Fitting a nanobody to a NIPSNAP domain

The target, a NIPSNAP domain-containing protein from Pseudomonadota, poses a problem of mixed chemistry. Its site spans helices and strands where oily side chains lie among polar ones, so a binder must cover the former while replacing the hydrogen bonds the latter make with water. All structures and outcomes here are computed, not measured.

Target: MIVEMRTYSLTPGSVSKWLRLYEEKGFPVHKEILGNLIGYFHTEIGDVNEVIHMWGYESFEDRQQRRAQLAKHADWQAFLADALPILQTQQIKILSCATFSPIR

Starting nanobody: QVQLVESGGGSVQAGGSLRLSCAASGQLIDSLNLGWFRQAPGKEREGVAALITLGLITYYADSVKGRFTVSLDNAKNTVYLQMNSLKPEDTALYYCAATLRRVPEPLRPSEYDYWGQGTQVTVSA

Structure prediction before any mutation:
């Protein structure tokens, strides 16, 4: 399993708005198509205008296929139309699991 | 610390086709917001095409709509610009550009942080 960690910096003060919008319009289709949500977080101490979320995939090819399917979905496109104006930056890391990780 | 290397430029007669490639390193290509730009002699750099990868949303300058297509190859960490029905006015140095930031104006050069050195496209009448 590979893990994608996505870190979004949001417009200041927008974390609650982002989380509400995502839960209502984005999460159902996002989870249906990607399938393996590891965790979805927001920063409590530090850079407080961030969300961090992690998704598991079987392979890089699996990730590409699922993300291509997601991009075509009308509900996802509708979510992004509302969400992209709030997004300031994105940073993405693809992680390999350590052998001792409880998630691997 | 994204590096971009363009290739695929060359000379072609009007009506011909070329495919430009931009290989990225330091980041996954589909984690970047990407743009293709061009600069003809004596002209300012102008936006040609862009790709917002979170939603695979594409943008094209009016002068190239229907003729140019942007696409990704994740296995090669590369973005392409397929250029069909080329015209003499498409002659320019073509640049690939990238950023991790939001891109409210995808065809504006100031939106992008990382740039390739460019590849020349020359279209003969």
């Amino acid at each position: 399993m590979i893990v994608e960690m996505r870190t979004y910096s949001l417009t200041p003060g927008s974390v609650s708005k982002w989380l509400r919008l995502y839960e209502e319009k984005g999460f159902p289709v996002h989870k249906e198509i990607l399938g393996n949500l590891i965790g979805y977080f927001h920063t409590e101490i530090g850079d407080v205008n961030e969300v961090i979320h992690m998704w598991g995939y079987e392979s890089f090819e699996d990730r590409q296929q699922r993300r291509a399917q997601l991009a075509k979905h009308a509900d996802w496109q509708a979510f992004l139309a509302d969400a992209l104006p709030i997004l300031q930056t994105q940073q993405i890391k693809i992680l390999s699991c350590a052998t001792f990780s409880p998630i691997r | 610390q994204v590096q971009l290397v363009e290739s695929g430029g060359g000379s072609v007669q009007a009506g011909g086709s070329l495919r430009l490639s931009c290989a990225a390193s330091g980041q996954l290509i589909d984690s970047l917001n990407l743009g293709w730009f061009r600069q003809a002699p004596g002209k300012e750099r102008e936006g040609v095409a862009a790709l917002i990868t979170l939603g695979l949303i594409t943008y094209y300058a009016d002068s190239v709509k229907g003729r140019f297509t942007v696409s990704l190859d994740n296995a090669k960490n590369t973005v392409y610009l397929q250029m069909n029905s080329l015209k003499p006015e498409d002659t320019a140095l073509y640049y690939c550009a990238a950023t991790l930031r939001r891109v409210p104006e995808p065809l504006r050069p100031s939106e992008y942080d990382y740039w390739g050195q460019g590849t020349q496209v020359t279209v003969s009448a």

Numbering is sequential along each chain, not an antibody scheme. Each trial mutates the template, the best nanobody so far, and is judged against it.

1. Problem: Asn33 to Ser shortens a CDR1 residue that grazes the target's Gln90, and Leu100 to Val changes a CDR3 residue that hydrogen-bonds to Gln90, backbone to backbone. Is predicted binding stronger or weaker? Solution: Much weaker, with no reliable pose. Valine branches beside the backbone and might disturb that bond, but either mutation could be responsible.

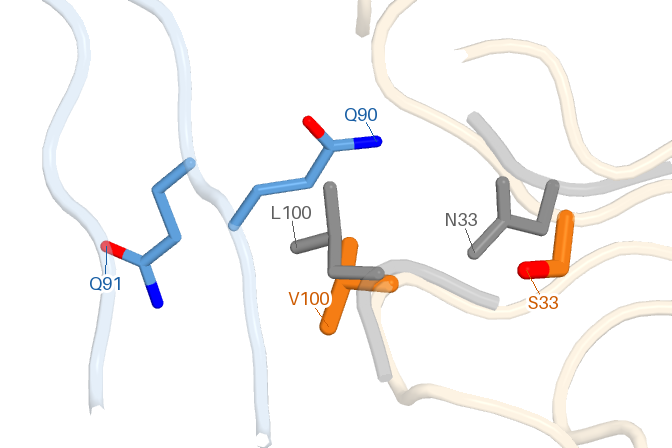
Leu100 to Val and Asn33 to Ser near target Gln90 and Gln91, with old side chains gray, new ones orange and target residues blue. Each close-up shows one of several predicted models, with close polar atoms joined by dashes; a bond that most other predictions lack is treated as absent in the text.

2. Problem: Asp30 to Gln neutralizes CDR1's salt bridge partner for target Arg63. Arg102 to Ser trims a CDR3 residue lying against target Pro85, Leu87 and Gln88. Harmful or helpful? Solution: Harmful, by prediction, and the placement becomes uncertain. Losing the charge pair or arginine's long packing surface could explain it.

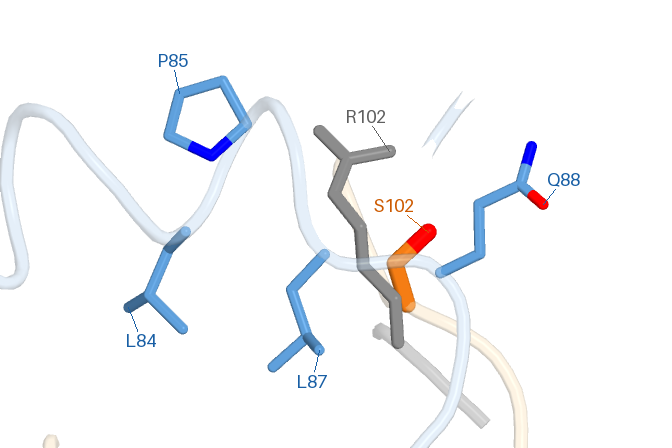
Arg102 to Ser beside target Leu84, Pro85, Leu87 and Gln88.

3. Problem: Leu28 to Pro in CDR1 and Leu56 to Gly in CDR2 replace residues resting on target Ile94 and Ala71, respectively. Is modelled binding worse or better? Solution: Far worse, without a dependable pose. Both give up nonpolar surface, and rigid proline or flexible glycine may also reshape a loop.

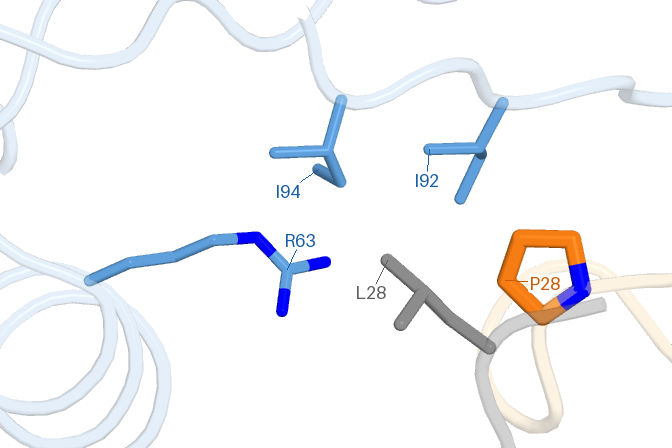
Leu28 to Pro near target Arg63, Ile92 and Ile94.

4. Problem: Ser31 touches target Ile92 and bonds through its backbone to Gln90, while Leu54 covers target Leu80 and Leu84. Do Ser31 to Thr and Leu54 to Ile help, hurt or do neither? Solution: They hurt predicted binding badly. With no trustworthy pose, the reason for such a large effect from modest changes stays unclear.

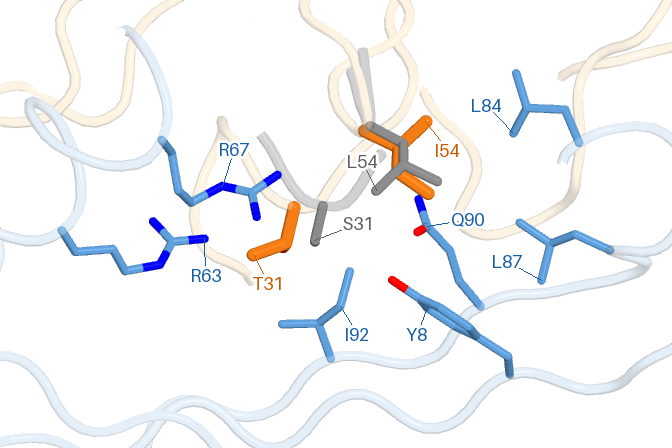
Leu54 to Ile and Ser31 to Thr among target Tyr8, Leu84, Gln90 and Ile92.

5. Problem: Ser31 to Ile makes that same CDR1 position oily, and Gly55 to Ala adds a methyl where CDR2 only brushes target Ala71 and Leu80. Good idea or bad? Solution: Good; predicted affinity rises, and this becomes the template. Ala55 rests on target Ala71, and Ile31 keeps the Gln90 bond. CDR1 shifts its contacts: Ile29 now covers target Ile92 and Ile94, and Asp30 trades its salt bridge for contact with target Gln91. Leu28's packing and Leu100's backbone bond disappear. Better nonpolar fit probably outweighs those losses, though neither mutation can claim sole credit.

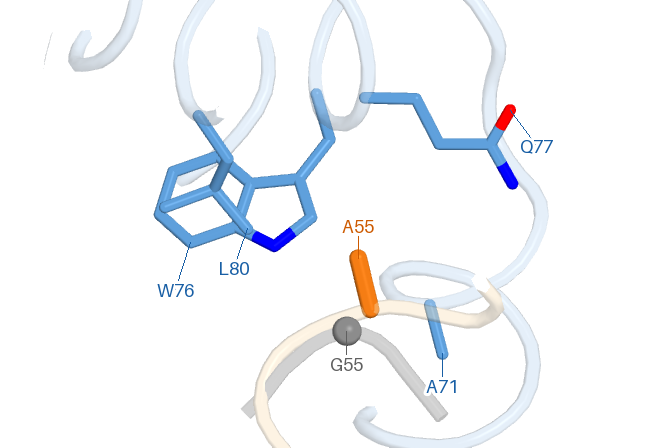
Gly55 to Ala near target Ala71, Trp76, Gln77 and Leu80.

6. Problem: Asp30 now leans on target Gln91 and hydrogen-bonds to the backbone of Ile92, while Ile52 in CDR2 touches target Leu84. Do Asp30 to Glu and Ile52 to Val make modelled binding stronger or weaker? Solution: Weaker. Val52 still reaches Leu84, and Glu30 keeps the bond but leaves Gln91. Ala55 moves from target Ala71 to Leu80. The longer acid may fit the strand less snugly.

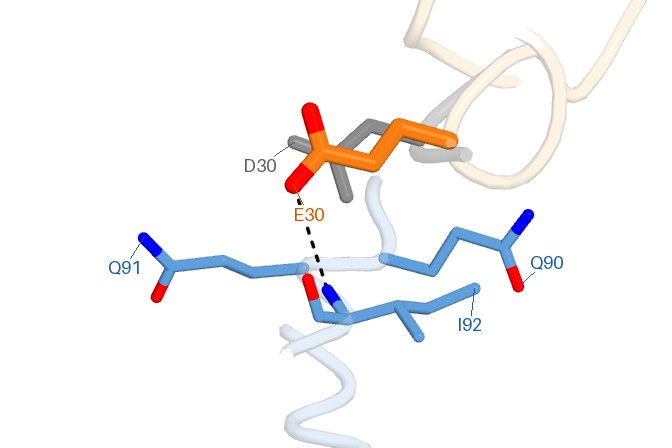
Asp30 to Glu beside target Gln90, Gln91 and Ile92.

7. Problem: Asp30 to Asn removes the charge at that strand contact. Leu54 to Ile reshapes a residue that touches target Leu80 and bonds through its backbone to Trp76. Harmful or helpful? Solution: Neither, apparently; predicted binding is about equal, and the template stays. Asn30 keeps aspartate's contacts, suggesting that size matters more than charge here. Ile54 turns to target Tyr8, perhaps offsetting lost contacts, including CDR2's with Trp76 and Ala71.

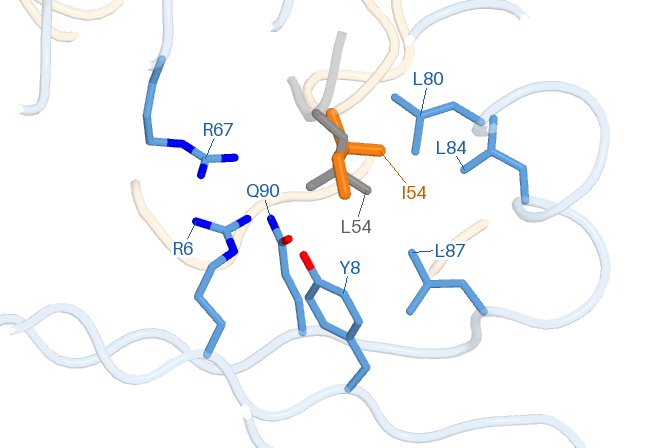
Leu54 to Ile among target Tyr8, Leu80 and Leu84.

8. Problem: Asp30 to Tyr puts a ring beside target Gln91 and Ile92, and Leu100 to Gln makes polar a residue skimming target Gln88 to Gln90. Is binding expected to be worse or better? Solution: Far worse, and no convincing pose emerges. Tyrosine is probably too large to mimic aspartate's backbone contact, though Gln100 may contribute.

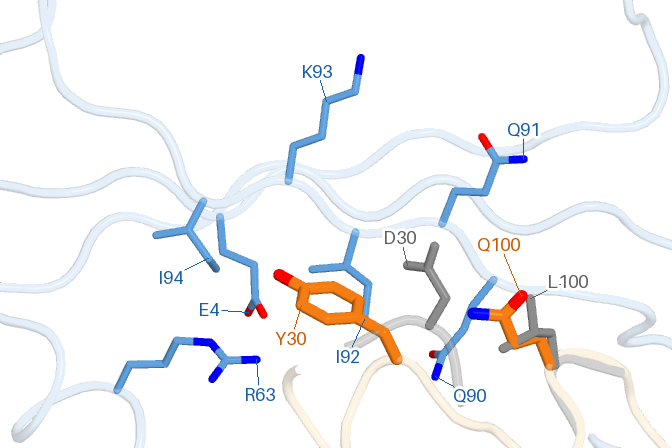
Asp30 to Tyr and Leu100 to Gln, laid onto the template's pose near target Gln90, Gln91 and Ile92.

9. Problem: Ile29 covers target Ile92 and Ile94, and Ile31's backbone bonds to target Gln90. How do Ile29 to Gln and Ile31 to Gln rate? Solution: They hurt greatly in the prediction, leaving the pose unresolved. An amide against two isoleucines would likely lose water without gaining a bonding partner.

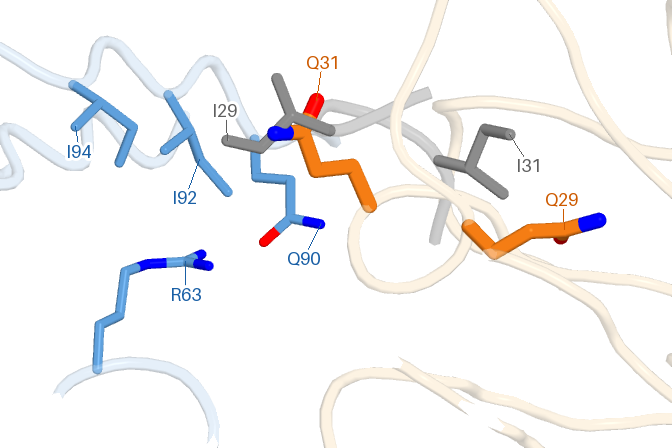
Ile29 to Gln and Ile31 to Gln, laid onto the template's pose near target Gln90, Ile92 and Ile94.

10. Problem: Ile29 to Leu moves a branch point over target Ile92 and Ile94, and Leu100 to Met alters the glancing contact with target Gln88 to Gln90. Good idea or bad? Solution: Good; modelled affinity rises, and both join the template. Leu29 packs on Ile92 and adds a bond from its backbone to Gln90, while Met100 remains peripheral. Leucine may let the backbone settle closer.

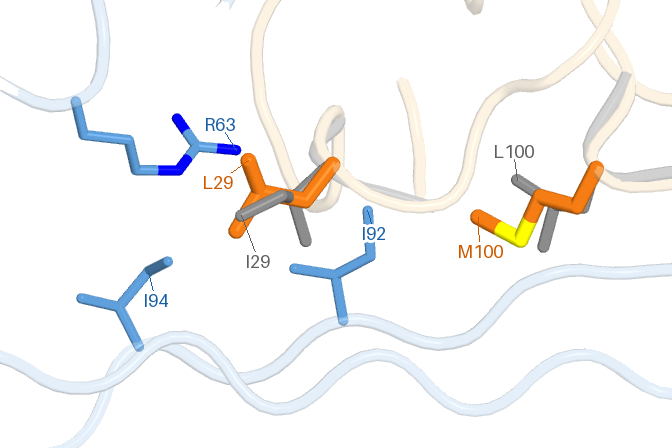
Ile29 to Leu and Leu100 to Met, with target Arg63, Ile92 and Ile94.

11. Problem: Leu32 in CDR1 nestles against target Leu87, Thr89 and Gln90, while Ala55 here only skims target Ala71, Trp76, Gln77 and Leu80. With Leu32 to Thr and Ala55 to Trp, is predicted binding stronger or weaker? Solution: Much weaker, with no credible pose. Threonine offers less oily surface, and tryptophan may crowd the helices.

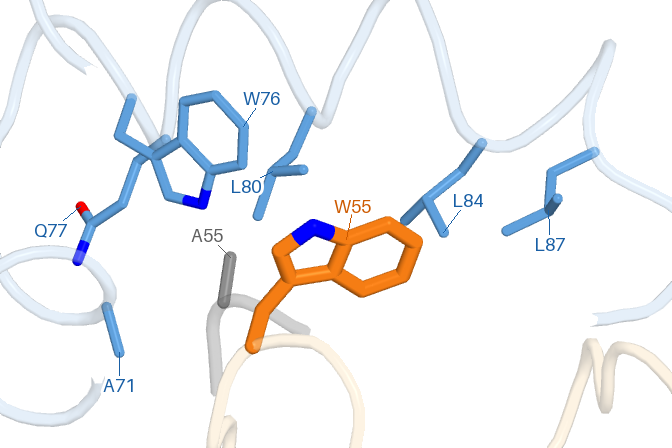
Ala55 to Trp near target Ala71, Trp76, Gln77 and Leu80.

12. Problem: Thr99 to Ser and Asp113 to Lys change CDR3 residues with no lasting target contact. Harmful or helpful? Solution: Helpful, by prediction, so both enter the template. Neither new residue touches the target steadily, and contacts do not explain the gain. Loop shape or overall charge might.

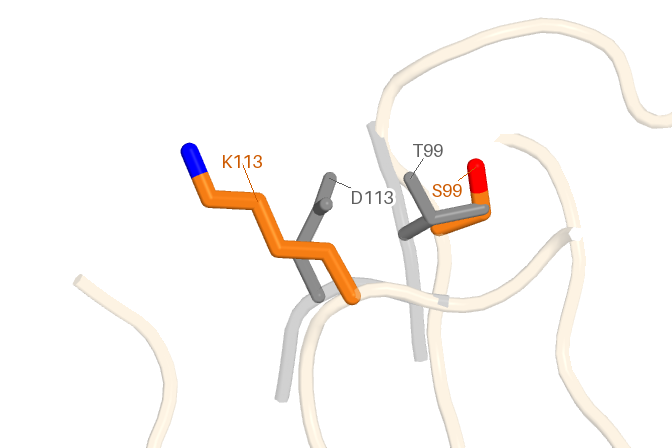
Thr99 to Ser and Asp113 to Lys, with no target residue close enough to draw.

13. Problem: Leu29 bonds to target Gln90 and covers Ile92 and Ile94 in this template, while Leu54 engages target Trp76 and Leu80. Is modelled binding worse or better with Leu29 to Ile and Leu54 to Ile? Solution: Worse. Ile54 keeps its contacts, but Ile29 loses the Gln90 bond, a plausible cause. Ala55 also slips off target Ala71.

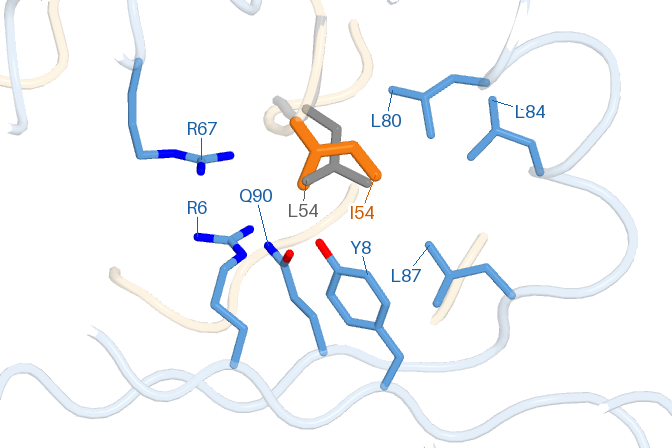
Leu54 to Ile among target Tyr8, Leu80 and Leu84.

14. Problem: Leu29 to Ile, at the same strand contact, now comes with Val103 to Ala, at a CDR3 position without steady target contact. Does the pair help, hurt or do neither? Solution: It hurts predicted binding. Ile29 again keeps its packing but drops the Gln90 bond. The repetition points toward leucine at 29, although it is never tested alone.

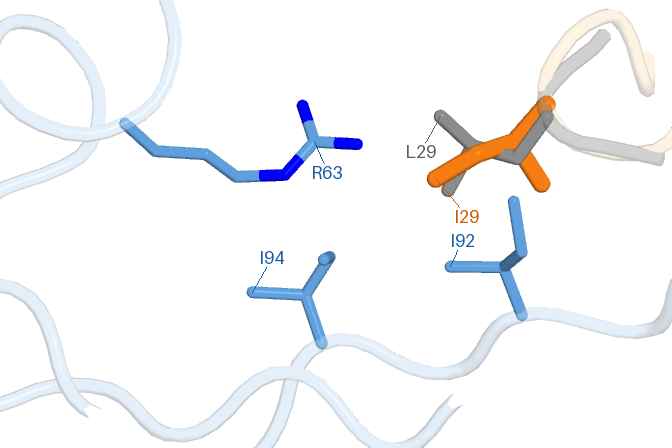
Leu29 to Ile near target Arg63, Ile92 and Ile94.

15. Problem: Ala55 rests on target Ala71. Leu56 packs on target Ala71 and Lys72, and its backbone bonds to Ala71 and Gln77. Are Ala55 to Tyr and Leu56 to Phe a good idea or bad? Solution: Bad; expected affinity falls sharply. Tyr55 reaches target Leu80 and Leu84, but Phe56 finds no steady contact, and Leu54 loses Trp76 and Leu80. The rings seem to displace CDR2.

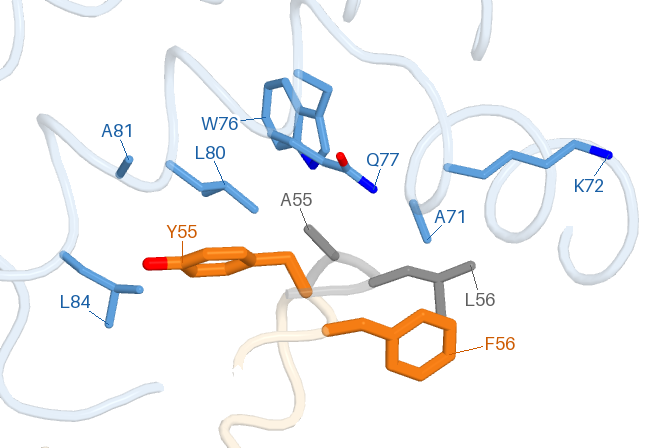
Ala55 to Tyr and Leu56 to Phe near target Ala71, Lys72, Leu80 and Leu84.

16. Problem: Leu32 to His changes the residue against target Leu87, Thr89 and Gln90, and Ile52 to Leu the one against target Leu84. Is predicted binding stronger or weaker? Solution: Much weaker, with no settled pose. As in trial 11, a more polar residue at 32 may suit Leu87 poorly, though Leu52 could share the blame.

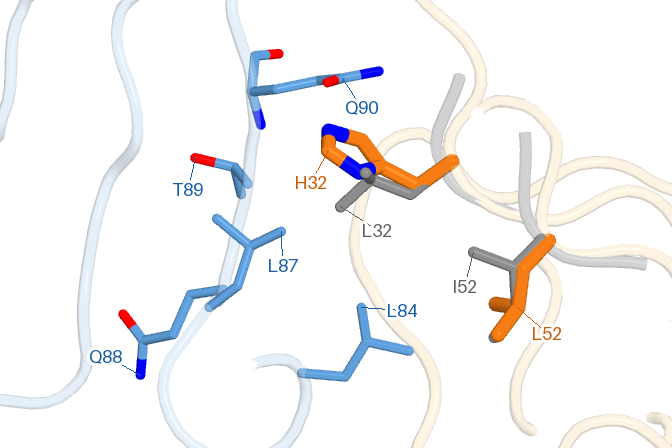
Leu32 to His and Ile52 to Leu, laid onto the template's pose near target Leu84, Leu87, Thr89 and Gln90.

17. Problem: Leu29 to Trp enlarges the residue on target Gln90, Ile92 and Ile94, and Ala55 to Leu the one on target Ala71. Harmful or helpful? Solution: Very harmful, in the model. Trp29 retains Gln90 and Ile92 but not Ile94. Leu55 reaches target Gln77, Leu80 and Leu84, while Leu54 loses its hold and Leu56 its bond to Ala71. Bulk at 55 again appears to dislodge its neighbours.

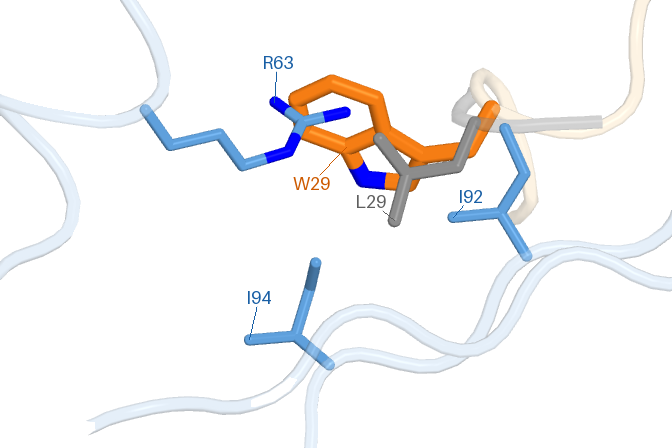
Leu29 to Trp near target Arg63, Ile92 and Ile94.

The best design comes from trial 12 and carries Ile29 to Leu, Ser31 to Ile, Gly55 to Ala, Thr99 to Ser, Leu100 to Met and Asp113 to Lys. Its predicted binding is far better than the starting nanobody's, and its modelled interface is confident.

Final nanobody: QVQLVESGGGSVQAGGSLRLSCAASGQLLDILNLGWFRQAPGKEREGVAALITLALITYYADSVKGRFTVSLDNAKNTVYLQMNSLKPEDTALYYCAASMRRVPEPLRPSEYKYWGQGTQVTVSA

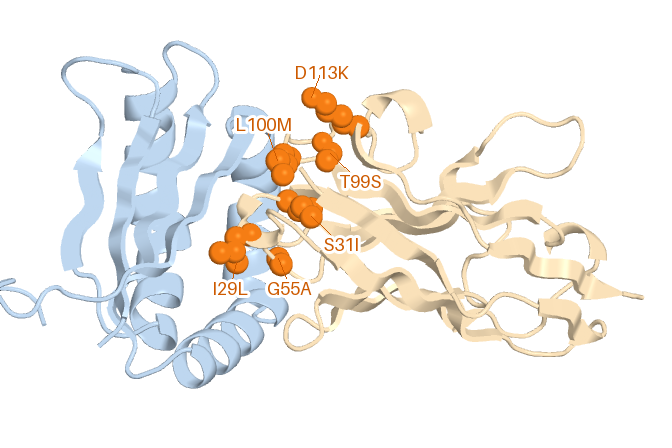
The final complex, with the target pale blue, the nanobody pale orange and side chains that differ from the start as orange spheres.

What does this target want? Since mutations came in pairs, individual preferences are inferred. Along the target's Gln90 to Ile94 strand, the predictions favor leucine at nanobody position 29, a short aspartate or asparagine at 30, and oily residues at 31 and 32, with the backbone at 29 and 31 bonding to Gln90.

Against the target's helices, they favor CDR2's Ile52 on Leu84, Leu54 on Leu80, and a small Ala55 beside Leu56 on Ala71, preserving backbone bonds to Ala71, Trp76 and Gln77. In CDR3, Arg101 rests on target Thr89, and Arg102's long side chain and backbone engage target Leu84, Pro85, Leu87 and Gln88.

The predictions argue against polar replacements at 29, 31 and 32, longer side chains at 30, shortening Arg102, and bulk at 55, where extra contacts appear to cost the surrounding loop its fit.